The target is an MPN domain-containing protein from Chloroflexota, possibly a single domain of it.

Target sequence: MKIELSKALQQDIFKQMEGTFPNEGGGFLLGSKSGDTVSIVDVIQIENTFETEEQYHRYAMSPKNWADMEDTADDRGLTLVGYYHSHPDSPAIPSEYDRVHALPNFVYIISSVMSGKAVEMLVWLLRDDRSAFDAQELVVQP

Starting binder sequence: MSPLVRQLLEELVALLRRYQRRGERFTEDDLRGYTRFFFPPVAAALGLDPDEAERVIDEIVAQLIRRLPGIRRQ

Computed backbone of the complex, before any changes:
């Protein structure tokens, strides 16, 4: 599968992930799928500073709130196509936590942030049997 | 089943039925993945350790299998 995004959007994601360091940051990828290509055109950053877990985390991650977010994307002519997050001081490789919490048919972008600097972006897709992630082709467009 | 777990279960049933109406098919492992994706806030609110969380997740998945038609084995 080929995953496309603009250099400008890639840099915006990097700035977000550097801004959350040393904590993991992330959000959702908006775009479209055509054949074997996913085109990412926007993101929804998750603001992960919880004053309490009950206030924000439940809201952002409930199945109902998820469905509402999908509907909002549909109204823009876009689809929730994936998730992005950072690995502070670790490689851009999916962890066991990432695997067991992954959604099927969802693009995963992981950015490695080493000592507060984004240094790598890799793209992954969960296998149909959920046994592992396979690396996908990332195409950064000018 | 606590009210938070019951609420999560009902919301998962609604979401996954919506996906089934769009033609998606799920294995048991897919249901577990969706449950785990949405579970962290419930685990935190209930103060569950990992073993307790897995037991509750197992119960949710069992209910999803009963409530959703056509769940495939791996």
């Amino acid at each position: 599968m080929k995953i496309e995004l603009s250099k400008a959007l890639q840099q915006d994601i990097f700035k977000q992930m550097e801004g959350t360091f040393p904590n993991e940051g992330g959000g959702f990828l908006l775009g479209s799928k055509s054949g074997d290509t996913v085109s990412i055109v926007d993101v929804i950053q998750i603001e992960n500073t919880f004053e309490t877990e009950e206030q924000y985390h439940r809201y952002a991650m409930s199945p109902k709130n998820w469905a509402d977010m999908e509907d909002t994307a549909d109204d823009r002519g876009l689809t929730l196509v994936g998730y992005y997050h950072s690995h502070p001081d670790s490689p851009a490789i999916p962890s066991e936590y990432d695997r067991v919490h992954a959604l099927p048919n969802f693009v995963y972008i992981i950015s490695s942030v080493m000592s507060g600097k984004a240094v790598e972006m890799l793209v992954w897709l969960l296998r149909d049997d959920r046994s592992a992630f396979d690396a996908q082709e990332l195409v950064v467009q000018p | 089943m606590s009210p938070l777990v019951r609420q999560l279960l009902e919301e998962l049933v609604a979401l996954l039925r919506r996906y089934q109406r769009r033609g998606e098919r799920f294995t048991e492992d897919d249901l577990r993945g969706y449950t785990r994706f949405f579970f962290p806030p419930v685990a935190a609110a209930l103060g569950l350790d990992p073993d307790e969380a897995e037991r509750v997740i197992d119960e949710i998945v069992a209910q999803l299998i009963r409530r959703l038609p056509g769940i495939r084995r791996q």

All structures and binding outcomes here are computed, not measured.

In round 1, F37M/P40F/P41F is expected to weaken the complex greatly. In the binder's second helix, Phe37 lies against target Phe28, Trp66 and Leu103, whereas Met37 keeps only Leu103. Phe41 reaches target Arg58, but Phe40 finds no steady partner. No single change can be blamed, and the starting design remains the current lead.

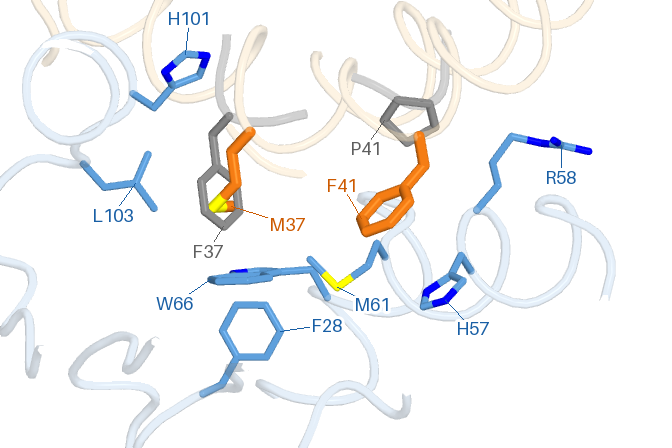
P41F and F37M near target Phe28, Arg58, Trp66 and Leu103, with old side chains gray, new ones orange and target residues blue. Only one of the repeated predictions is pictured each time, with dashes for its possible hydrogen bonds; the text goes by what most predictions agree on, which may be fewer bonds.

In round 2, E11P likely makes the binder much looser than the current lead. Glu11, in the first helix, rests on target Pro63 and Lys64 and hydrogen-bonds to the Lys64 backbone. Proline keeps only Pro63 and may distort the helix, since binder Leu12 and Leu15 also lose contacts. The change is dropped.

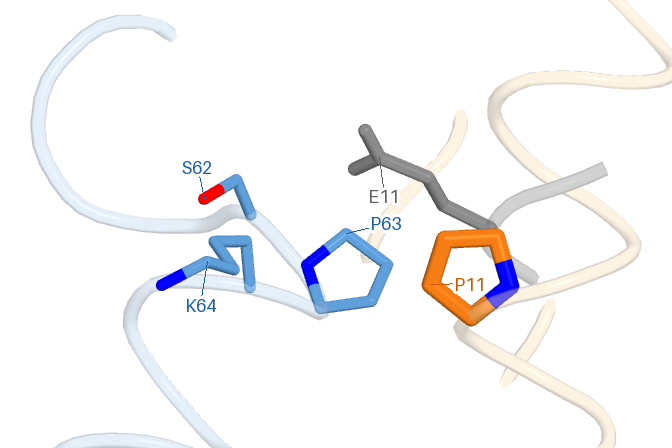
E11P beside target Ser62, Pro63 and Lys64.

Grafting E11R/L12N/F37L onto the current lead in round 3 is predicted to loosen its grip sharply. All three original residues touch the target, but the variant has no reliable pose, so their roles cannot be separated. The set is discarded.

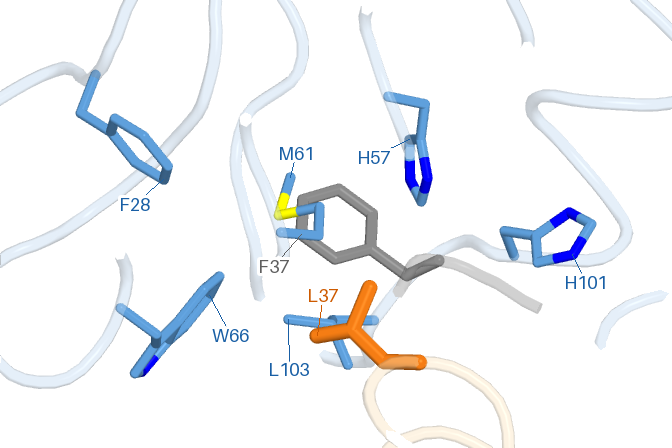
F37L near target Phe28, Trp66 and Leu103.

Round 4's Q74N is expected to leave the complex essentially unchanged. The binder's terminal Gln74 only grazes target Asp129, and the shorter asparagine has no steady contact, so little seems at stake. Gln74 stays.

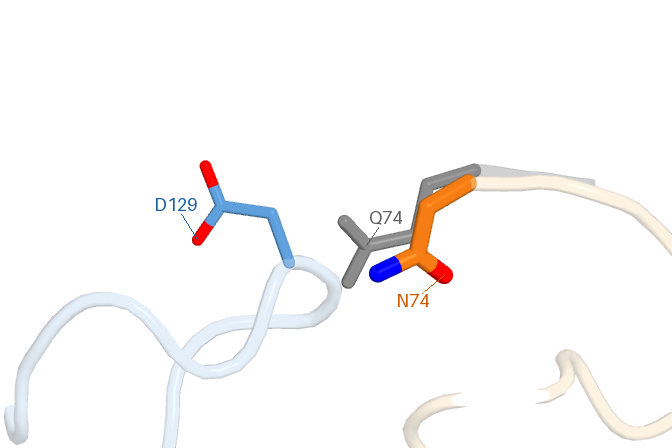
Q74N near target Asp129.

In round 5, D29G likely makes the binder tighter. Asp29, in the second helix, hardly meets target Arg130, whereas Gly29 hydrogen-bonds to it through the backbone. Removing the side chain may allow a closer approach: binder Asp30 now also meets target Pro104, and binder Pro41 meets target Phe50. This variant becomes the current lead.

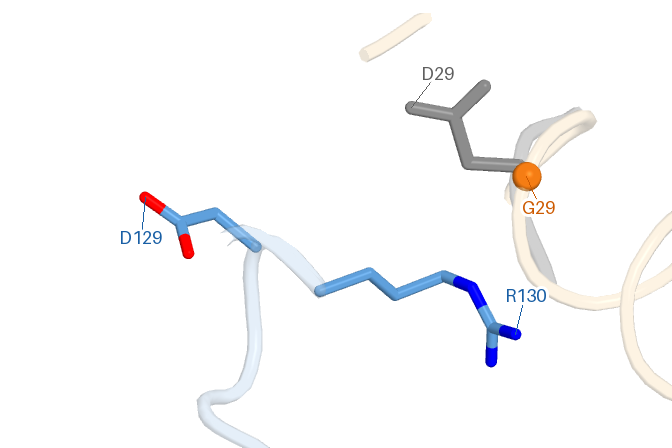
D29G beside target Asp129 and Arg130.

Adding E11P/Y19M/G33H/F37Y in round 6 is predicted to loosen the current lead's grip severely. Binder Pro11 again lacks the bond to target Lys64, Met19 loses tyrosine's hydrogen bonds to target Trp66 and Glu70, and Tyr37 misses target Phe28. Binder His33 bonds to target Arg130, but Gly29 no longer does. The proline, already costly alone, may explain much of the result. None is kept.

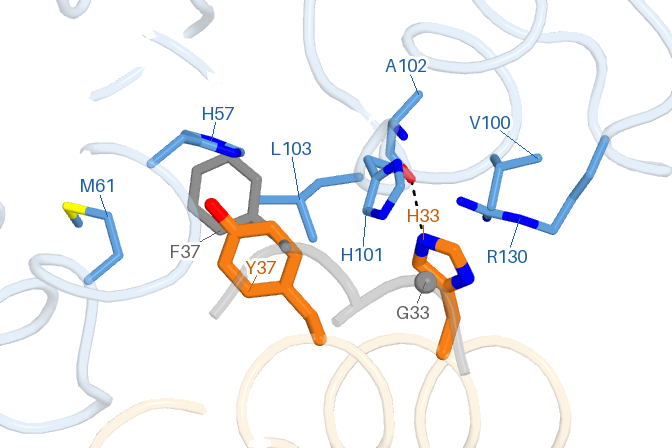
F37Y and G33H near target Val100, His101, Leu103 and Arg130.

In round 7, Y19H/F37N/A44R is expected to strengthen the complex. Binder His19 preserves the hydrogen bond to target Glu70, Asn37 trades target Phe28 and Trp66 for Tyr59 while keeping Leu103, and Arg44 merely brushes target Thr52. Elsewhere, salt bridges form from binder Arg22 to target Glu70 and from binder Asp30 to target Arg130. Credit cannot be divided, but position 37 evidently need not be aromatic. All three enter the current lead.

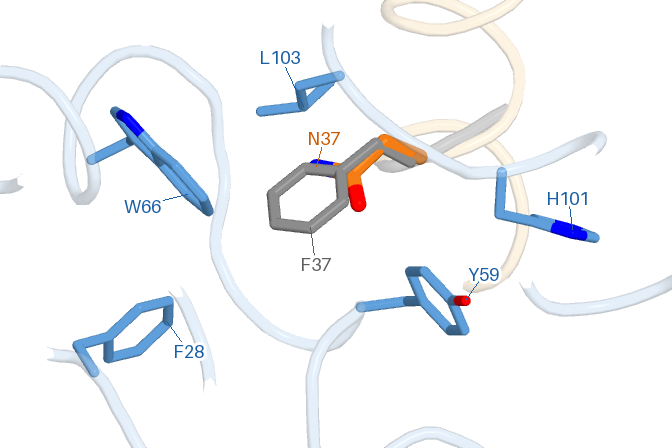
F37N among target Phe28, Tyr59, Trp66 and Leu103.

Round 8's L15N/H19F/R22H/P41N likely yields a far looser binder. It replaces the leucine covering target Pro63, Trp66 and Ala67, two partners of target Glu70, and a proline touching target Ala60. Losing both nonpolar and polar contacts is a plausible cause, though no dependable pose emerges to test it. The current lead stands.

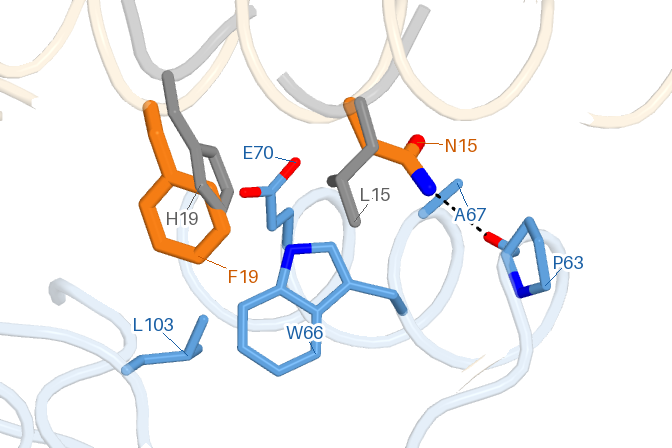
L15N and H19F near target Pro63, Trp66, Ala67 and Glu70.

Grafting R22Q/E24M/P40E/P41I onto the current lead in round 9 is predicted to improve its grip. Binder Gln22 gives up the salt bridge to target Glu70, but loop residue Met24 settles against target Asn105 and Phe106, where glutamate scarcely reached. Binder Glu40 lies along target Arg58 in place of proline's contact with Tyr56, and Ile41 extends from target Ala60 to Met61. Binder Asn37 also gains a hydrogen bond to the target's His101 backbone. Broader nonpolar packing and two fewer helix prolines may both help. All four are carried forward.

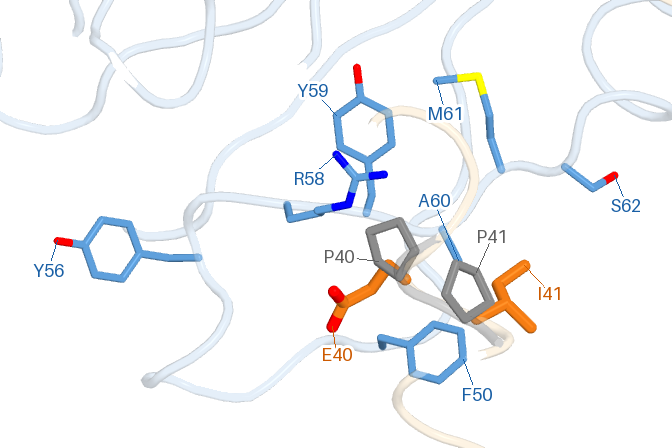
P41I and P40E beside target Tyr56, Arg58, Ala60 and Met61.

In round 10, L8A/L12F/M24E/R44Y is expected to weaken the complex markedly. It alters both binder leucines 8 and 12 on target Pro63, reverses the methionine change beside target Phe106, and replaces the arginine now lying on target Phe50. With no trustworthy pose, the cause stays unresolved, and the set is dropped.

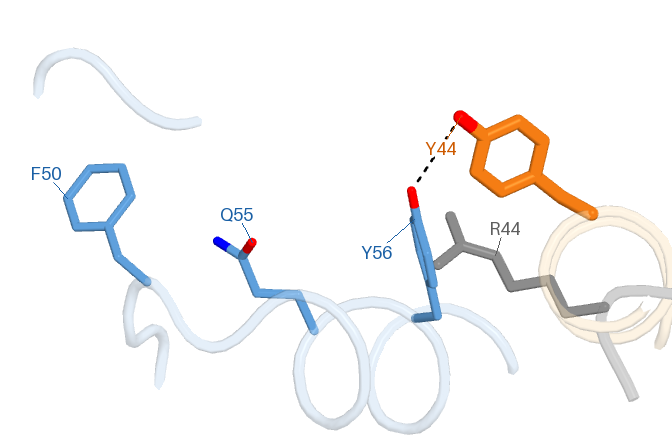
R44Y near target Phe50, Gln55 and Tyr56.

In round 11, R44L likely makes the binder neither tighter nor looser. Leucine gives up arginine's contact with target Phe50 and only skims Gln55, while binder Glu40 gains a hydrogen bond to target Tyr97. The Phe50 contact appears dispensable or easily offset. Arg44 stays.

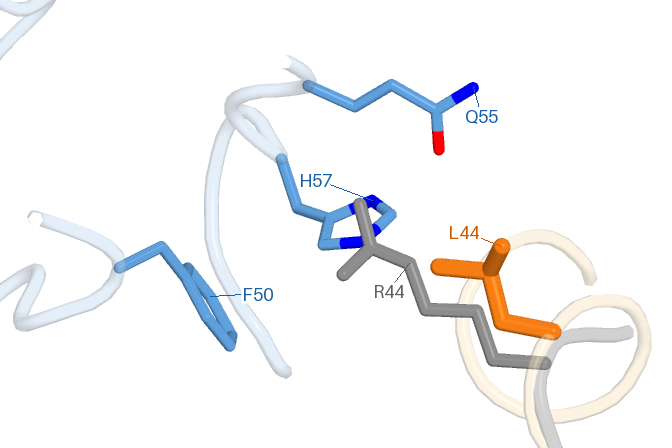
R44L near target Phe50, Gln55 and His57.

Introducing G33F in round 12 is predicted to loosen the current lead's grip drastically. Binder Gly33 sits just off target Val100 to Leu103 and Arg130. The variant has no reliable pose, but a ring probably cannot fit this gap, which may also have affected histidine in round 6. Glycine is retained.

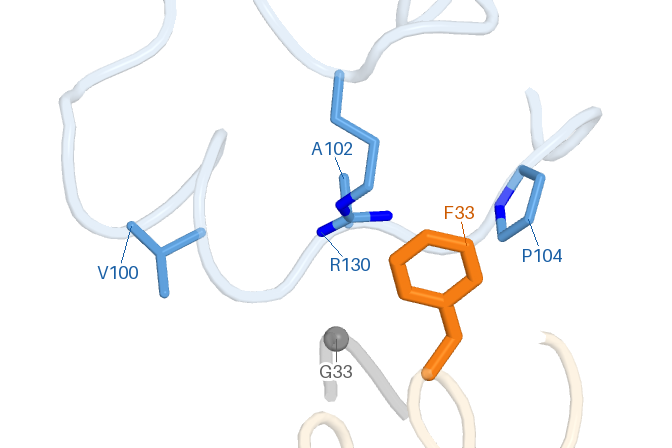
G33F near target Val100, Ala102, Pro104 and Arg130.

Round 13's E11K/M24I/I41F is expected to weaken the complex greatly. Binder Lys11 loses target Lys64 and its backbone bond, Ile24 loses target Phe106, and Phe41 holds neither target Ala60 nor Met61. Each gives something up, so none can be singled out. The current lead is unchanged.

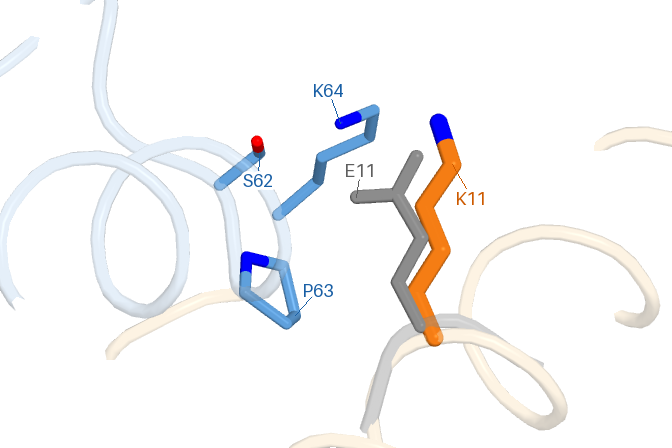
E11K beside target Ser62, Pro63 and Lys64.

In round 14, D30Y likely makes the binder much looser. Binder Asp30 rests on target Pro104 and pairs with Arg130. No convincing pose is found for tyrosine, but its lack of charge and greater bulk are both plausible causes. Aspartate stays.

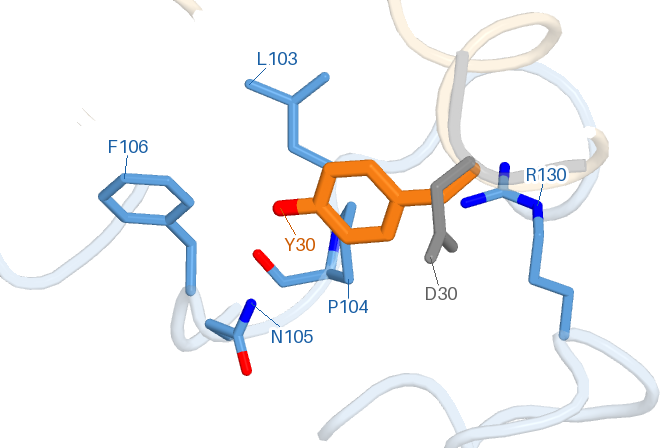
D30Y, laid onto the earlier design's pose, near target Leu103, Pro104 and Arg130.

Placing L12D in the current lead in round 15 is predicted to leave its grip about the same. Aspartate all but loses leucine's contact with target Pro63, and binder Asn37 loses its bond to target His101. The contacts do not explain this tolerance, but it suggests that L12N was not the main problem in round 3. Leu12 stays.

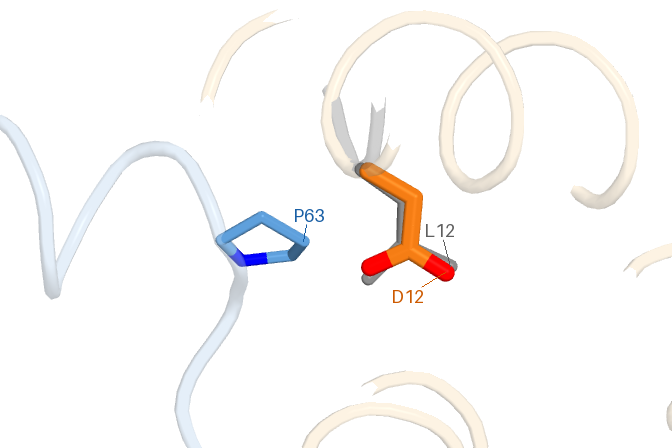
L12D beside target Pro63.

In round 16, D30Y/Y34I/R36V is expected to weaken the complex severely. Binder Tyr30 touches target Pro104 without the Arg130 salt bridge, Ile34 loses tyrosine's hold on target Leu103 and Pro104, and Val36 retreats from target Val100 and His101. The whole pose shifts. Since D30Y is damaging alone, the cost of the other two is unknown. None is adopted.

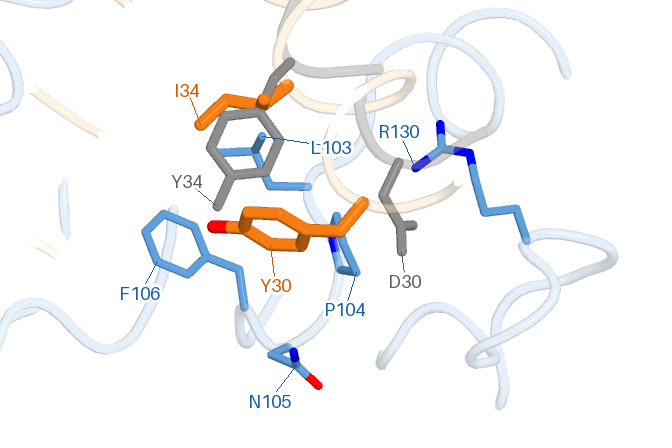
Y34I and D30Y near target Leu103, Pro104 and Arg130.

In round 17, E11M/R36S/E40W likely gives a far looser binder than the current lead. Binder Met11 cannot make glutamate's hydrogen bond to target Lys64, and Ser36 keeps only target His101. Binder Trp40 reaches target His57 and Arg58, but neighboring Ile41 loses target Ala60 and Met61, perhaps displaced by the large ring. The set is dropped.

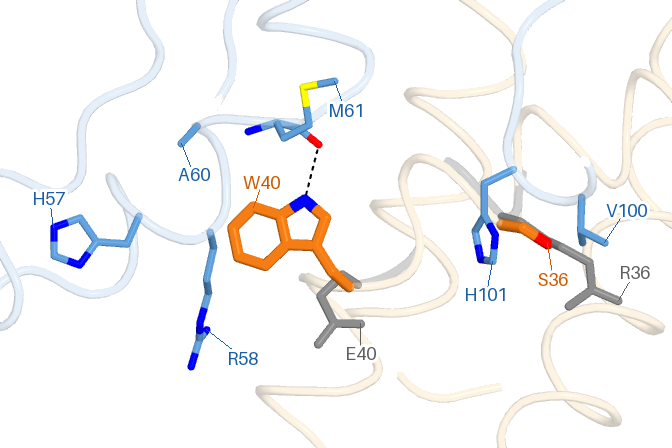
E40W and R36S near target His57, Arg58, Val100 and His101.

Grafting R36Q onto the current lead in round 18 is predicted to leave its grip essentially unchanged. Glutamine keeps target Val100 and lets go of His101, suggesting that neither that contact nor the positive charge is essential. Arg36 stays.

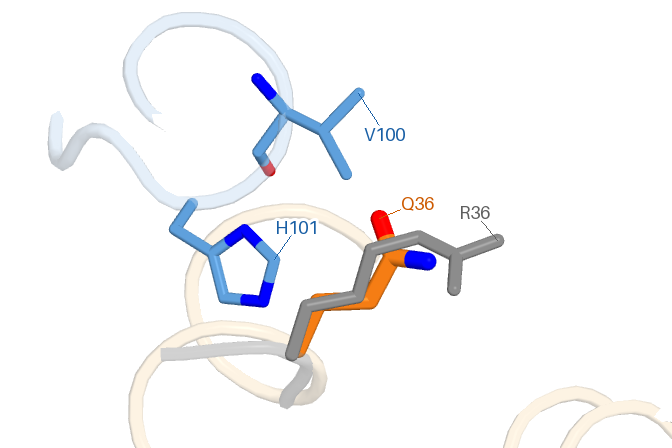
R36Q beside target Val100 and His101.

The best design is the round 9 variant, which carries Y19H/R22Q/E24M/D29G/F37N/P40E/P41I/A44R and is predicted to bind far better than the start.

Final binder sequence: MSPLVRQLLEELVALLRRHQRQGMRFTEGDLRGYTRNFFEIVARALGLDPDEAERVIDEIVAQLIRRLPGIRRQ

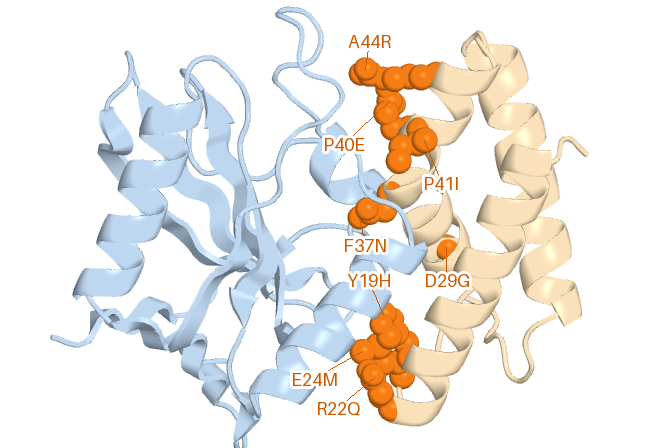
The final complex, with the target pale blue, the binder pale orange and side chains that differ from the start as orange spheres.

Against this target, the predictions favor nonpolar packing around Pro63 and Trp66, supplied by binder Leu8, Leu15 and Phe38, with polar partners at its edges. Binder Glu11 bonds to the target's Lys64 backbone, and every variant replacing it fares much worse, although only proline is tested alone. Binder Arg18 pairs with the target's acidic Glu70, Asp71 and Asp74, while His19 hydrogen-bonds to Glu70.

Near target Leu103, Pro104 and Arg130, the clearest predicted preferences are for glycine at binder positions 29 and 33 and aspartate at 30, with Tyr34 packing alongside. Binder Met24 on target Phe106, Asn37 by target His101, Glu40 on target Arg58 and Ile41 on target Ala60 and Met61 are favored as parts of combinations. Binder positions 12, 36, 44 and 74 each tolerate the one substitution tested alone. The predictions argue against proline at 11, bulky rings at 30 or 33 and, less certainly, large aromatics at 40 or 41.